The target is a bacterial SCP2 domain-containing protein.

Target sequence: MATFNDLKSGLETAFVPEGAEGVEATIQINIEDLTNFYVDINDGNLTVEEGEHADPGLTLTFDSQETMEKVFSGDQQAAMGAFMQGKVKFSGDMGLGQKLGSVFKAPE

Starting nanobody (VHH), numbered sequentially along the chain: EVQLVESGGGLVQPGGSLTLSCAASGSISDFYVFAWYRQAPGKKRELVAGIIIFLGIVYMDSVKGRFTISRDNAKNSVYLQMNSLRAEDTAVYYCAAHRADPSDDNKELEYWGQGTLVTVSS

The predicted pose of the binder on its target:
């Protein structure tokens, strides 16, 4: 079972500063059976804080930690399955969502 | 309300190519998942290719290198380019897409087309 500190460490490890040049984004991540936290990206810098941001540009909601792990595991079939089953919800700026692929290492 | 209509299916010889199109009746700029599924007679429907806006593109193993999914927001369309077709690719192909429900952020809307038949046969 992951903790917020485990999730934060994972994001810091996956972060690609070169892919975040010129990116300004606040992403709220909700995991319904675990924790809510937000990720702030500001021109190559990453900040991860537990809690809810007042005005995120994008919100990702996972119905469980298991779903979040499938989406980020590198198993593309499992990730697609989770999205198609509605276990992951996505709202806000879709253009911002598209930029996230360059900010973090692609799943192996 | 968005409707998805597939086109481009037909009869093709092994080794041939087809391009499938999925035309939406409205804007697709706020959708976050696009997928092509297929269902052969007597088999379960299976994912062929998909786009997850922030994670990228997914292909089933047997189509990698032969099929390419793409989207064109200006034309409100999603495409499946199918090359080097094999008899095993024969199926009805379905377009699907997901978006957030604009009236309730905790819900999503799922859309499916009616399907287009692809037959690969000599």
């Amino acid at each position: 079972m992951a903790t917020f500190n485990d999730l934060k460490s994972g994001l810091e490890t996956a972060f690609v500063p070169e892919g975040a040049e010129g990116v300004e984004a606040t992403i709220q991540i909700n995991i319904e059976d675990l924790t809510n936290f937000y990720v702030d990206i500001n021109d190559g810098n990453l900040t991860v804080e537990e809690g809810e941001h007042a005005d995120p540009g994008l919100t990702l909601t996972f119905d469980s930690q298991e779903t979040m792990e499938k989406v980020f595991s590198g198993d593309q079939q499992a990730a697609m399955g989770a999205f198609m089953q509605g276990k992951v919800k996505f709202s806000g700026d879709m253009g911002l969502g598209q930029k996230l692929g360059s900010v973090f290492k692609a799943p192996e | 309300e968005v409707q998805l209509v597939e086109s481009g299916g037909g009869l093709v010889q092994p080794g041939g190519s087809l391009t499938l199109s999925c035309a939406a009746s409205g804007s697709i700029s706020d959708f976050y998942v696009f997928a092509w599924y297929r269902q052969a007679p007597g088999k379960k429907r299976e994912l062929v290719a998909g786009i997850i806006i922030f994670l990228g593109i997914v292909y089933m193993d047997s189509v990698k290198g032969r099929f390419t999914i793409s989207r064109d927001n200006a034309k409100n369309s999603v495409y499946l380019q199918m090359n080097s077709l094999r008899a095993e690719d024969t199926a009805v192909y379905y377009c699907a897409a997901h978006r957030a429900d604009p009236s309730d952020d905790n819900k999503e809307l799922e859309y499916w087309g009616q399907g287009t038949l692809v037959t690969v046969s000599s």

All structures and effects on binding described here come from computation, not from experimental measurement.

## Design 1: Y32M

Y32M, in the binder's CDR1, is predicted to impair binding relative to the start. The tyrosine rests against target F83, F90 and M94, whereas the methionine variant cannot be placed reliably. This patch may prefer an aromatic ring to a flexible chain.

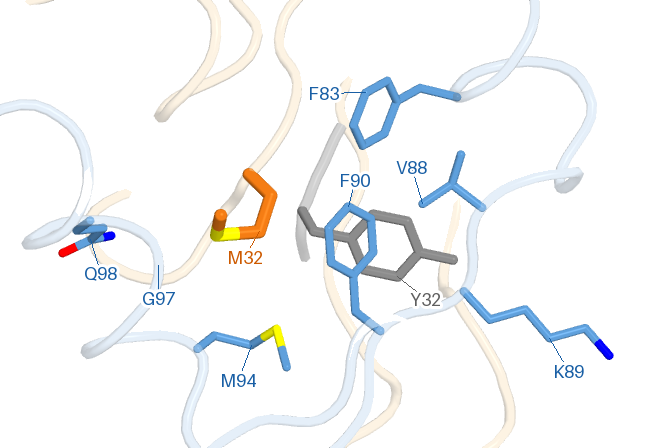
Y32M with the old side chain in gray, the new one in orange, and target residues including F83, F90 and M94 in blue. Dashes in these pictures mark polar contacts in a single prediction; the text follows the consensus of the predictions, so the two can differ.

## Design 2: I52L

The predicted effect of I52L, in CDR2, is negative. Isoleucine meets helical target residues A79, M80 and F83, and leucine yields no dependable pose. The two are equal in size, so branching probably matters here.

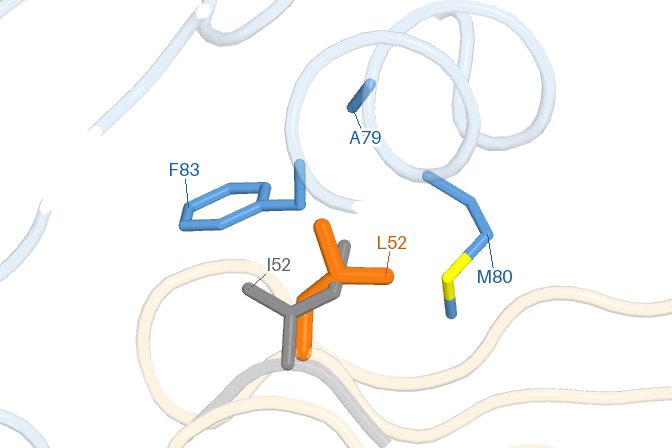
I52L beside target A79, M80 and F83.

## Design 3: N106Y

N106Y, in CDR3, is expected to hurt binding. Asparagine only grazes target K89, and with tyrosine the binder's placement becomes uncertain. There is little contact to lose, so the added bulk may be responsible.

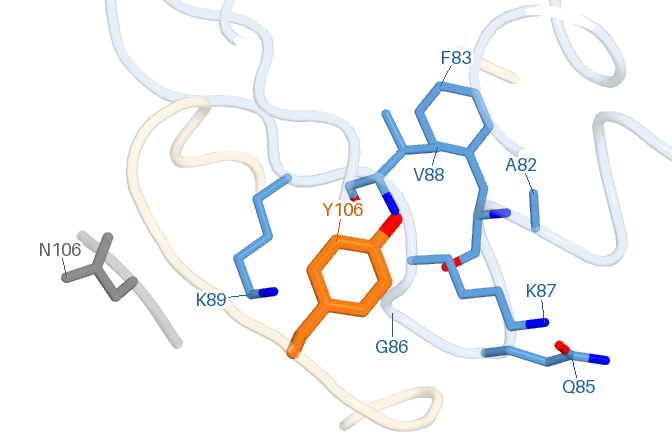
N106Y laid onto the earlier design's pose, with target residues including F83, G86 and K89.

## Design 4: V58N

V58N, in CDR2, brings a predicted loss, and the start remains the best design so far. Valine lies against target Q76, while the asparagine variant has no trustworthy pose. A polar amide may be costly to shield from water here.

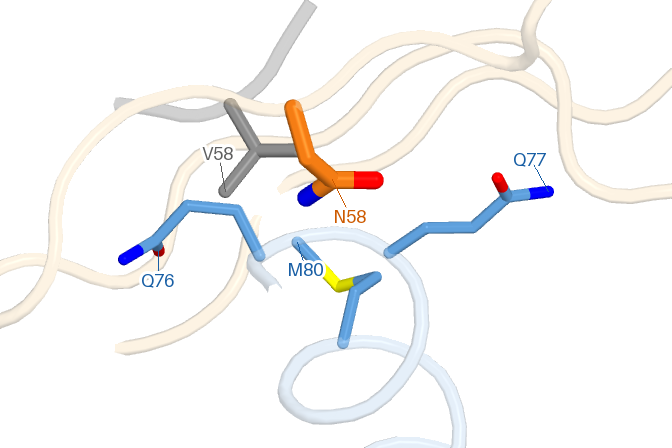
V58N with target Q76, Q77 and M80.

## Design 5: D105P

D105P, in CDR3, is predicted to improve binding and is carried forward. Both residues only brush target S91, but binder I53 gains contact with target F90. Proline restricts the backbone and may steady a useful loop shape, although removing the charge could also contribute.

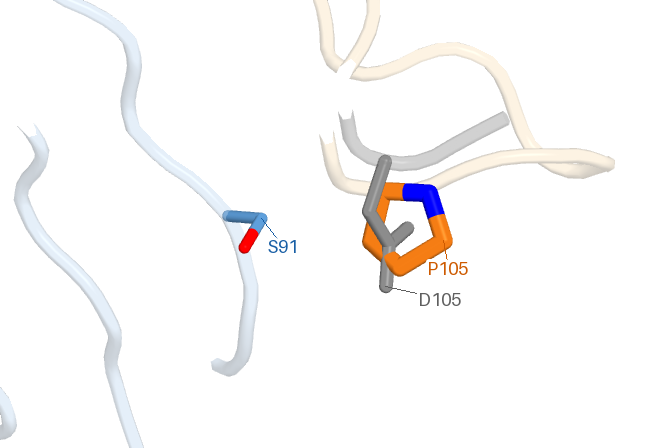
D105P near target S91.

## Design 6: E110L

E110L, in CDR3, leaves predicted binding about level with the best design so far and is not kept. Leucine settles against target M84, which glutamate hardly reaches, and binder A100 picks up target F90. However, binder A35, I53 and F54 lose their contacts with target M84, F90 and F72, respectively. The gains and losses appear to cancel.

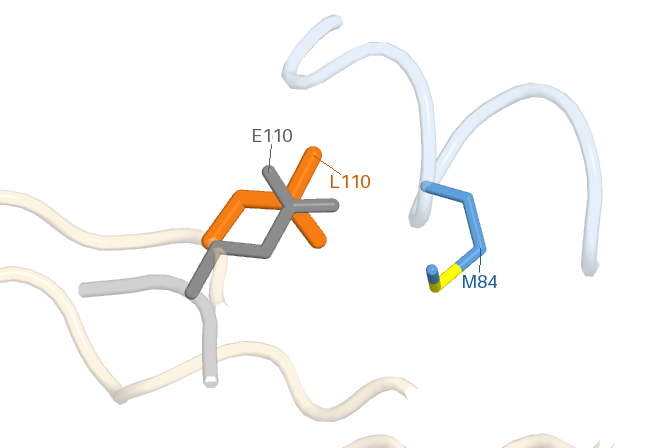
E110L beside target M84.

## Design 7: G50V

G50V, in CDR2, is predicted to weaken binding sharply. Glycine sits just within reach of target M80, and the valine variant finds no convincing pose. There may be no room for a branched side chain, or the backbone may need glycine's freedom.

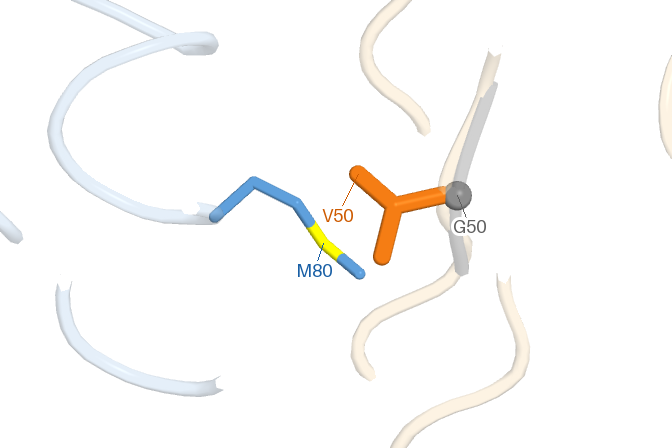
G50V laid onto the earlier design's pose, with target M80.

## Design 8: D30L

The predicted effect of D30L, in CDR1, is neutral, so D30 stays. Aspartate and leucine both merely skim target M94. Extra hydrophobic surface seems to earn nothing when it makes no closer contact.

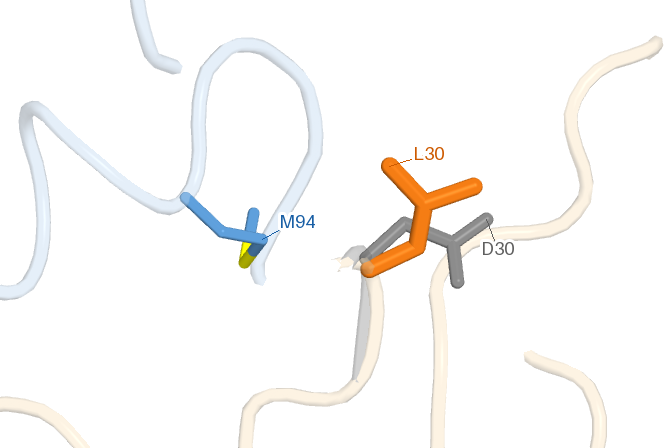
D30L near target M94.

## Design 9: S29G

S29G, in CDR1, is expected to hurt binding. Contact with target M94 is marginal before and after, so it does not explain the loss. Glycine may loosen the loop that presents binder Y32 and V33.

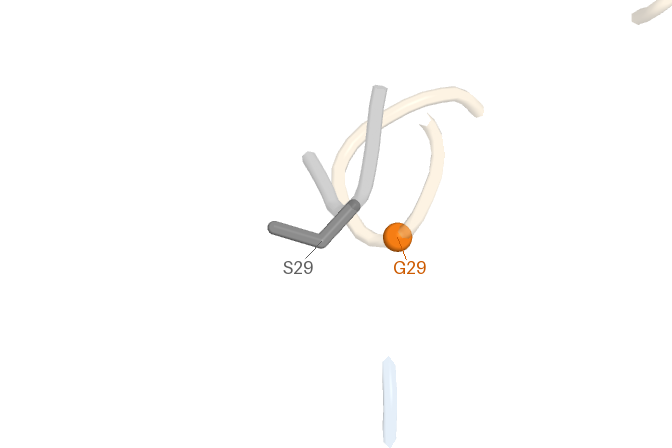
S29G, with no target residue close enough to be drawn.

## Design 10: H98Y

H98Y, in CDR3, gives a large predicted loss. Histidine leans on target M84, but with tyrosine no reliable complex emerges. The longer aromatic side chain plausibly overfills the space beside that methionine.

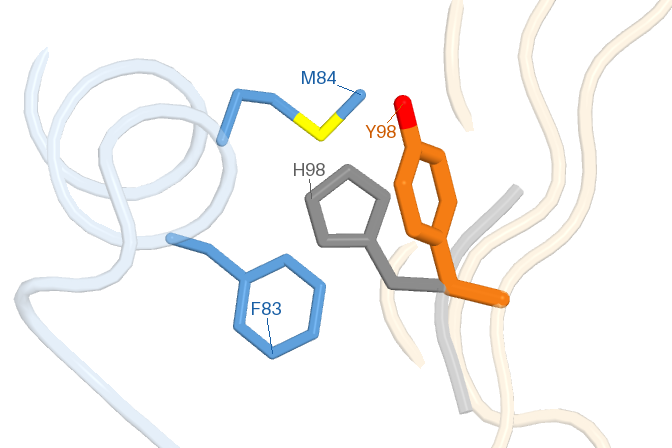
H98Y with target F83 and M84.

## Design 11: P105G

P105G, in CDR3, is predicted to impair binding severely, so proline stays. Proline has only a glancing contact with target S91, yet the glycine variant cannot be positioned with confidence. With proline ranking above both aspartate and the very flexible glycine, backbone restraint is a likely explanation.

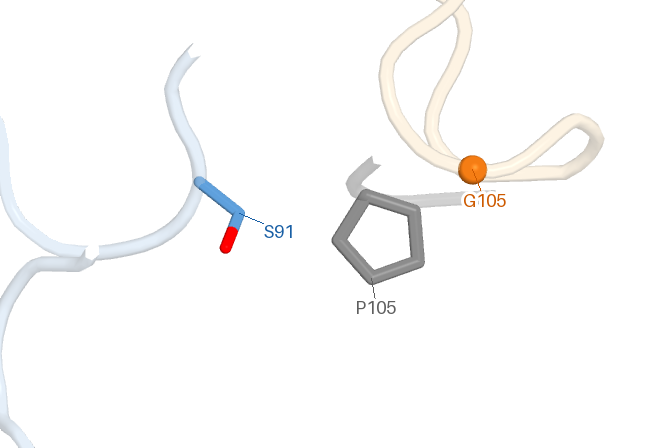
P105G near target S91.

## Design 12: N106F

For N106F, in CDR3, the predicted effect is negative. Asparagine's faint contact with target K89 gives way to phenylalanine lying against target T59, so a new contact is no guarantee of a gain. As with tyrosine, a large ring may disturb how the loop sits.

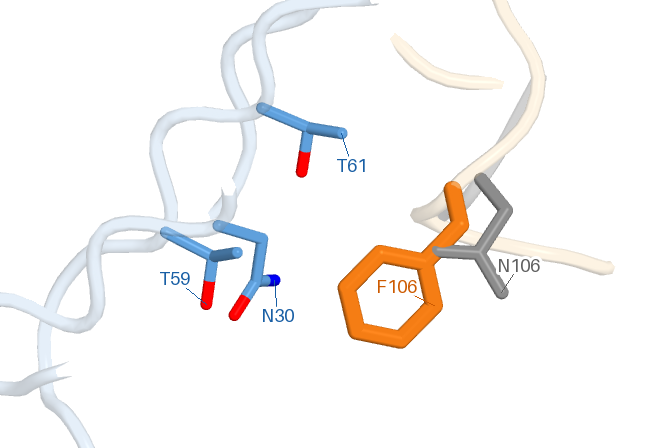
N106F with target N30, T59 and T61.

## Design 13: I53V

I53V, in CDR2, is predicted to weaken binding. Isoleucine presses against target F90 and Q98, while valine only grazes M94 and Q98. Binder F54 trades target F72 for G97, and binder L55 gains target F83. Valine, one carbon shorter, seems to underfill the site, and these neighboring shifts apparently do not compensate.

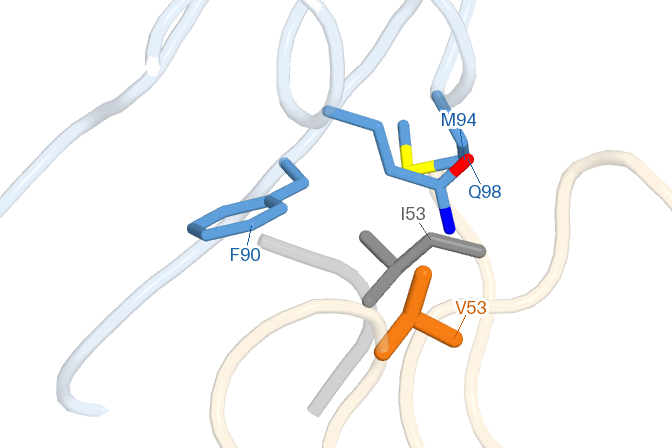
I53V among target F90, M94 and Q98.

## Design 14: G56P

G56P, in CDR2, brings a predicted gain and joins D105P in the best design so far. Glycine has no consistent target contact, whereas the proline ring rests on target Q76, in a helix. Proline may both add contact surface and stiffen the loop carrying binder I52, I53 and F54.

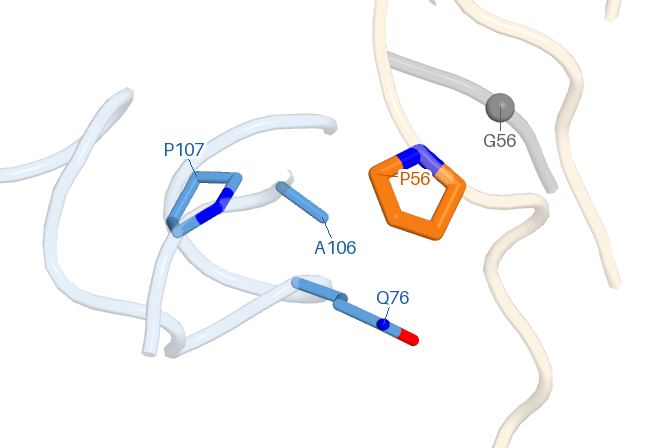
G56P with target Q76, A106 and P107.

## Design 15: V58A

V58A, in CDR2, is expected to make little difference to binding and is not adopted. Valine now touches target Q76, Q77 and M80, and alanine keeps only Q76. Taken with the earlier asparagine result, this suggests that being small and nonpolar matters more here than reach.

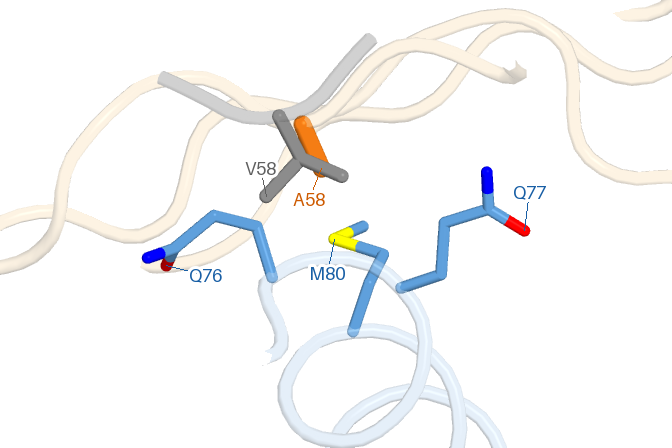
V58A beside target Q76, Q77 and M80.

## Design 16: D30S

D30S, in CDR1, is predicted to impair binding. Both side chains scarcely reach target M94, so the contacts offer no explanation. Loss of charge alone is an unlikely cause, since leucine was tolerated in an earlier background.

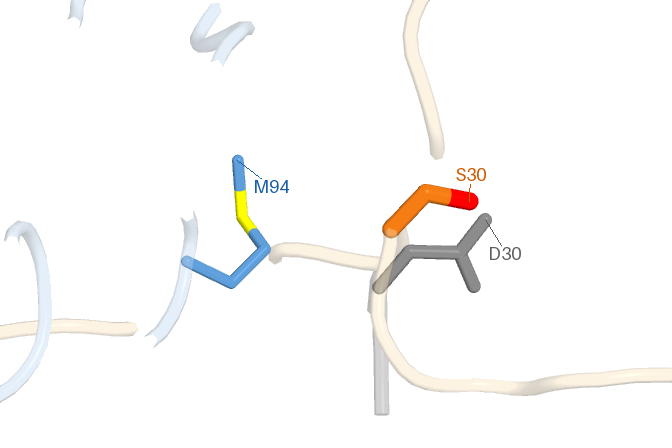
D30S near target M94.

## Design 17: H98I

H98I, in CDR3, is predicted to strengthen binding and is kept. Like histidine, isoleucine sits against target M84. Binder L55 gains target F72 and binder E108 forms a salt bridge with target K89, while binder V58 loses target M80. A compact aliphatic side chain probably suits M84 better than polar histidine or bulky tyrosine, and may let the surrounding loops settle.

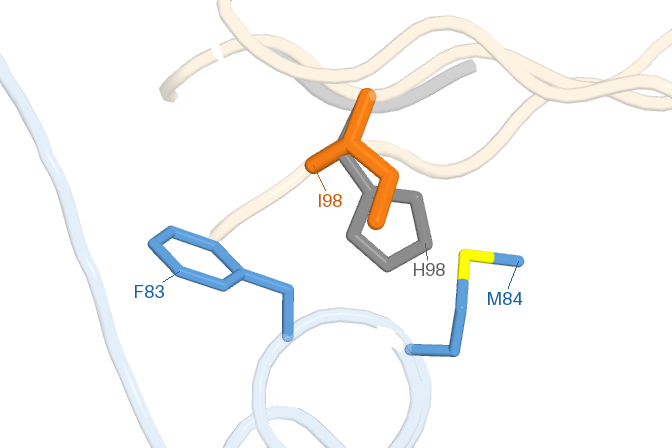
H98I with target F83 and M84.

## Design 18: Y32F

Y32F, in CDR1, gives a predicted loss, so tyrosine stays. Phenylalanine retains the contacts with target F83, F90 and M94, but the salt bridge from binder E108 to target K89 disappears. The hydroxyl, which methionine also lacks, seems to matter, though the contacts show no direct partner for it.

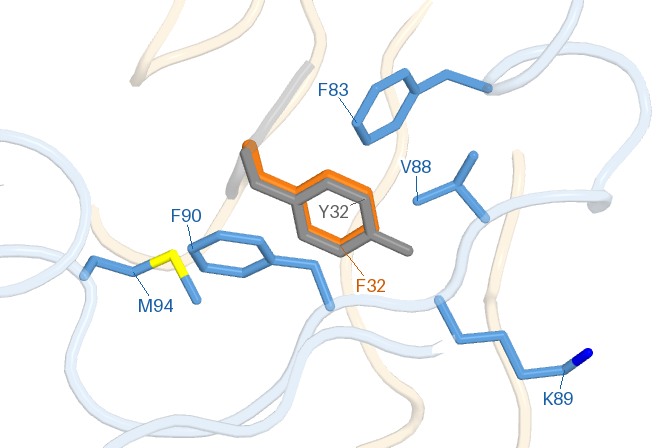
Y32F with target F83, V88, K89, F90 and M94.

## The best design

The best design overall carries G56P/H98I/D105P. Its predicted binding is far better than that of the start, and its interface is modelled with moderate confidence.

Final sequence: EVQLVESGGGLVQPGGSLTLSCAASGSISDFYVFAWYRQAPGKKRELVAGIIIFLPIVYMDSVKGRFTISRDNAKNSVYLQMNSLRAEDTAVYYCAAIRADPSDPNKELEYWGQGTLVTVSS

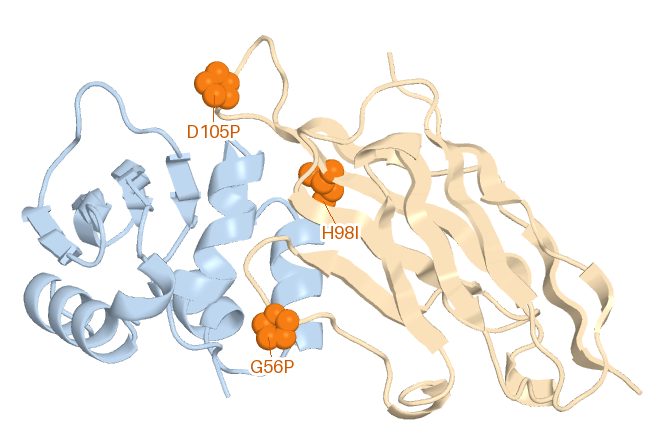
The whole final complex, with the target pale blue, the binder pale orange and the G56P/H98I/D105P side chains as orange spheres.

## What this target wants from a binder

The predictions favor a closely fitted hydrophobic surface over the target's helical M80, F83, M84 and M94 and its strand residue F90. On the binder, they favor tyrosine at 32 and isoleucine at 52, 53 and 98. Binder F54 reaches target L60, F72, F83 and F90, while binder V33, A35, Y37, L47 and W112 help cover target M80 or M84, although none of these positions is varied here. The salt bridge from binder E108 to target K89 accompanies the best design but is not tested directly.

Around this core, the predictions favor proline at binder positions 56 and 105, glycine at 50 and a small nonpolar residue at 58. They disfavor glycine at 29 or 105, serine at 30, asparagine at 58, aromatic rings at 106 and, strongly, valine at 50 or tyrosine at 98. Leucine at 30 or 110 brings no predicted benefit, and even conservative swaps at 32, 52 and 53 are predicted to weaken binding.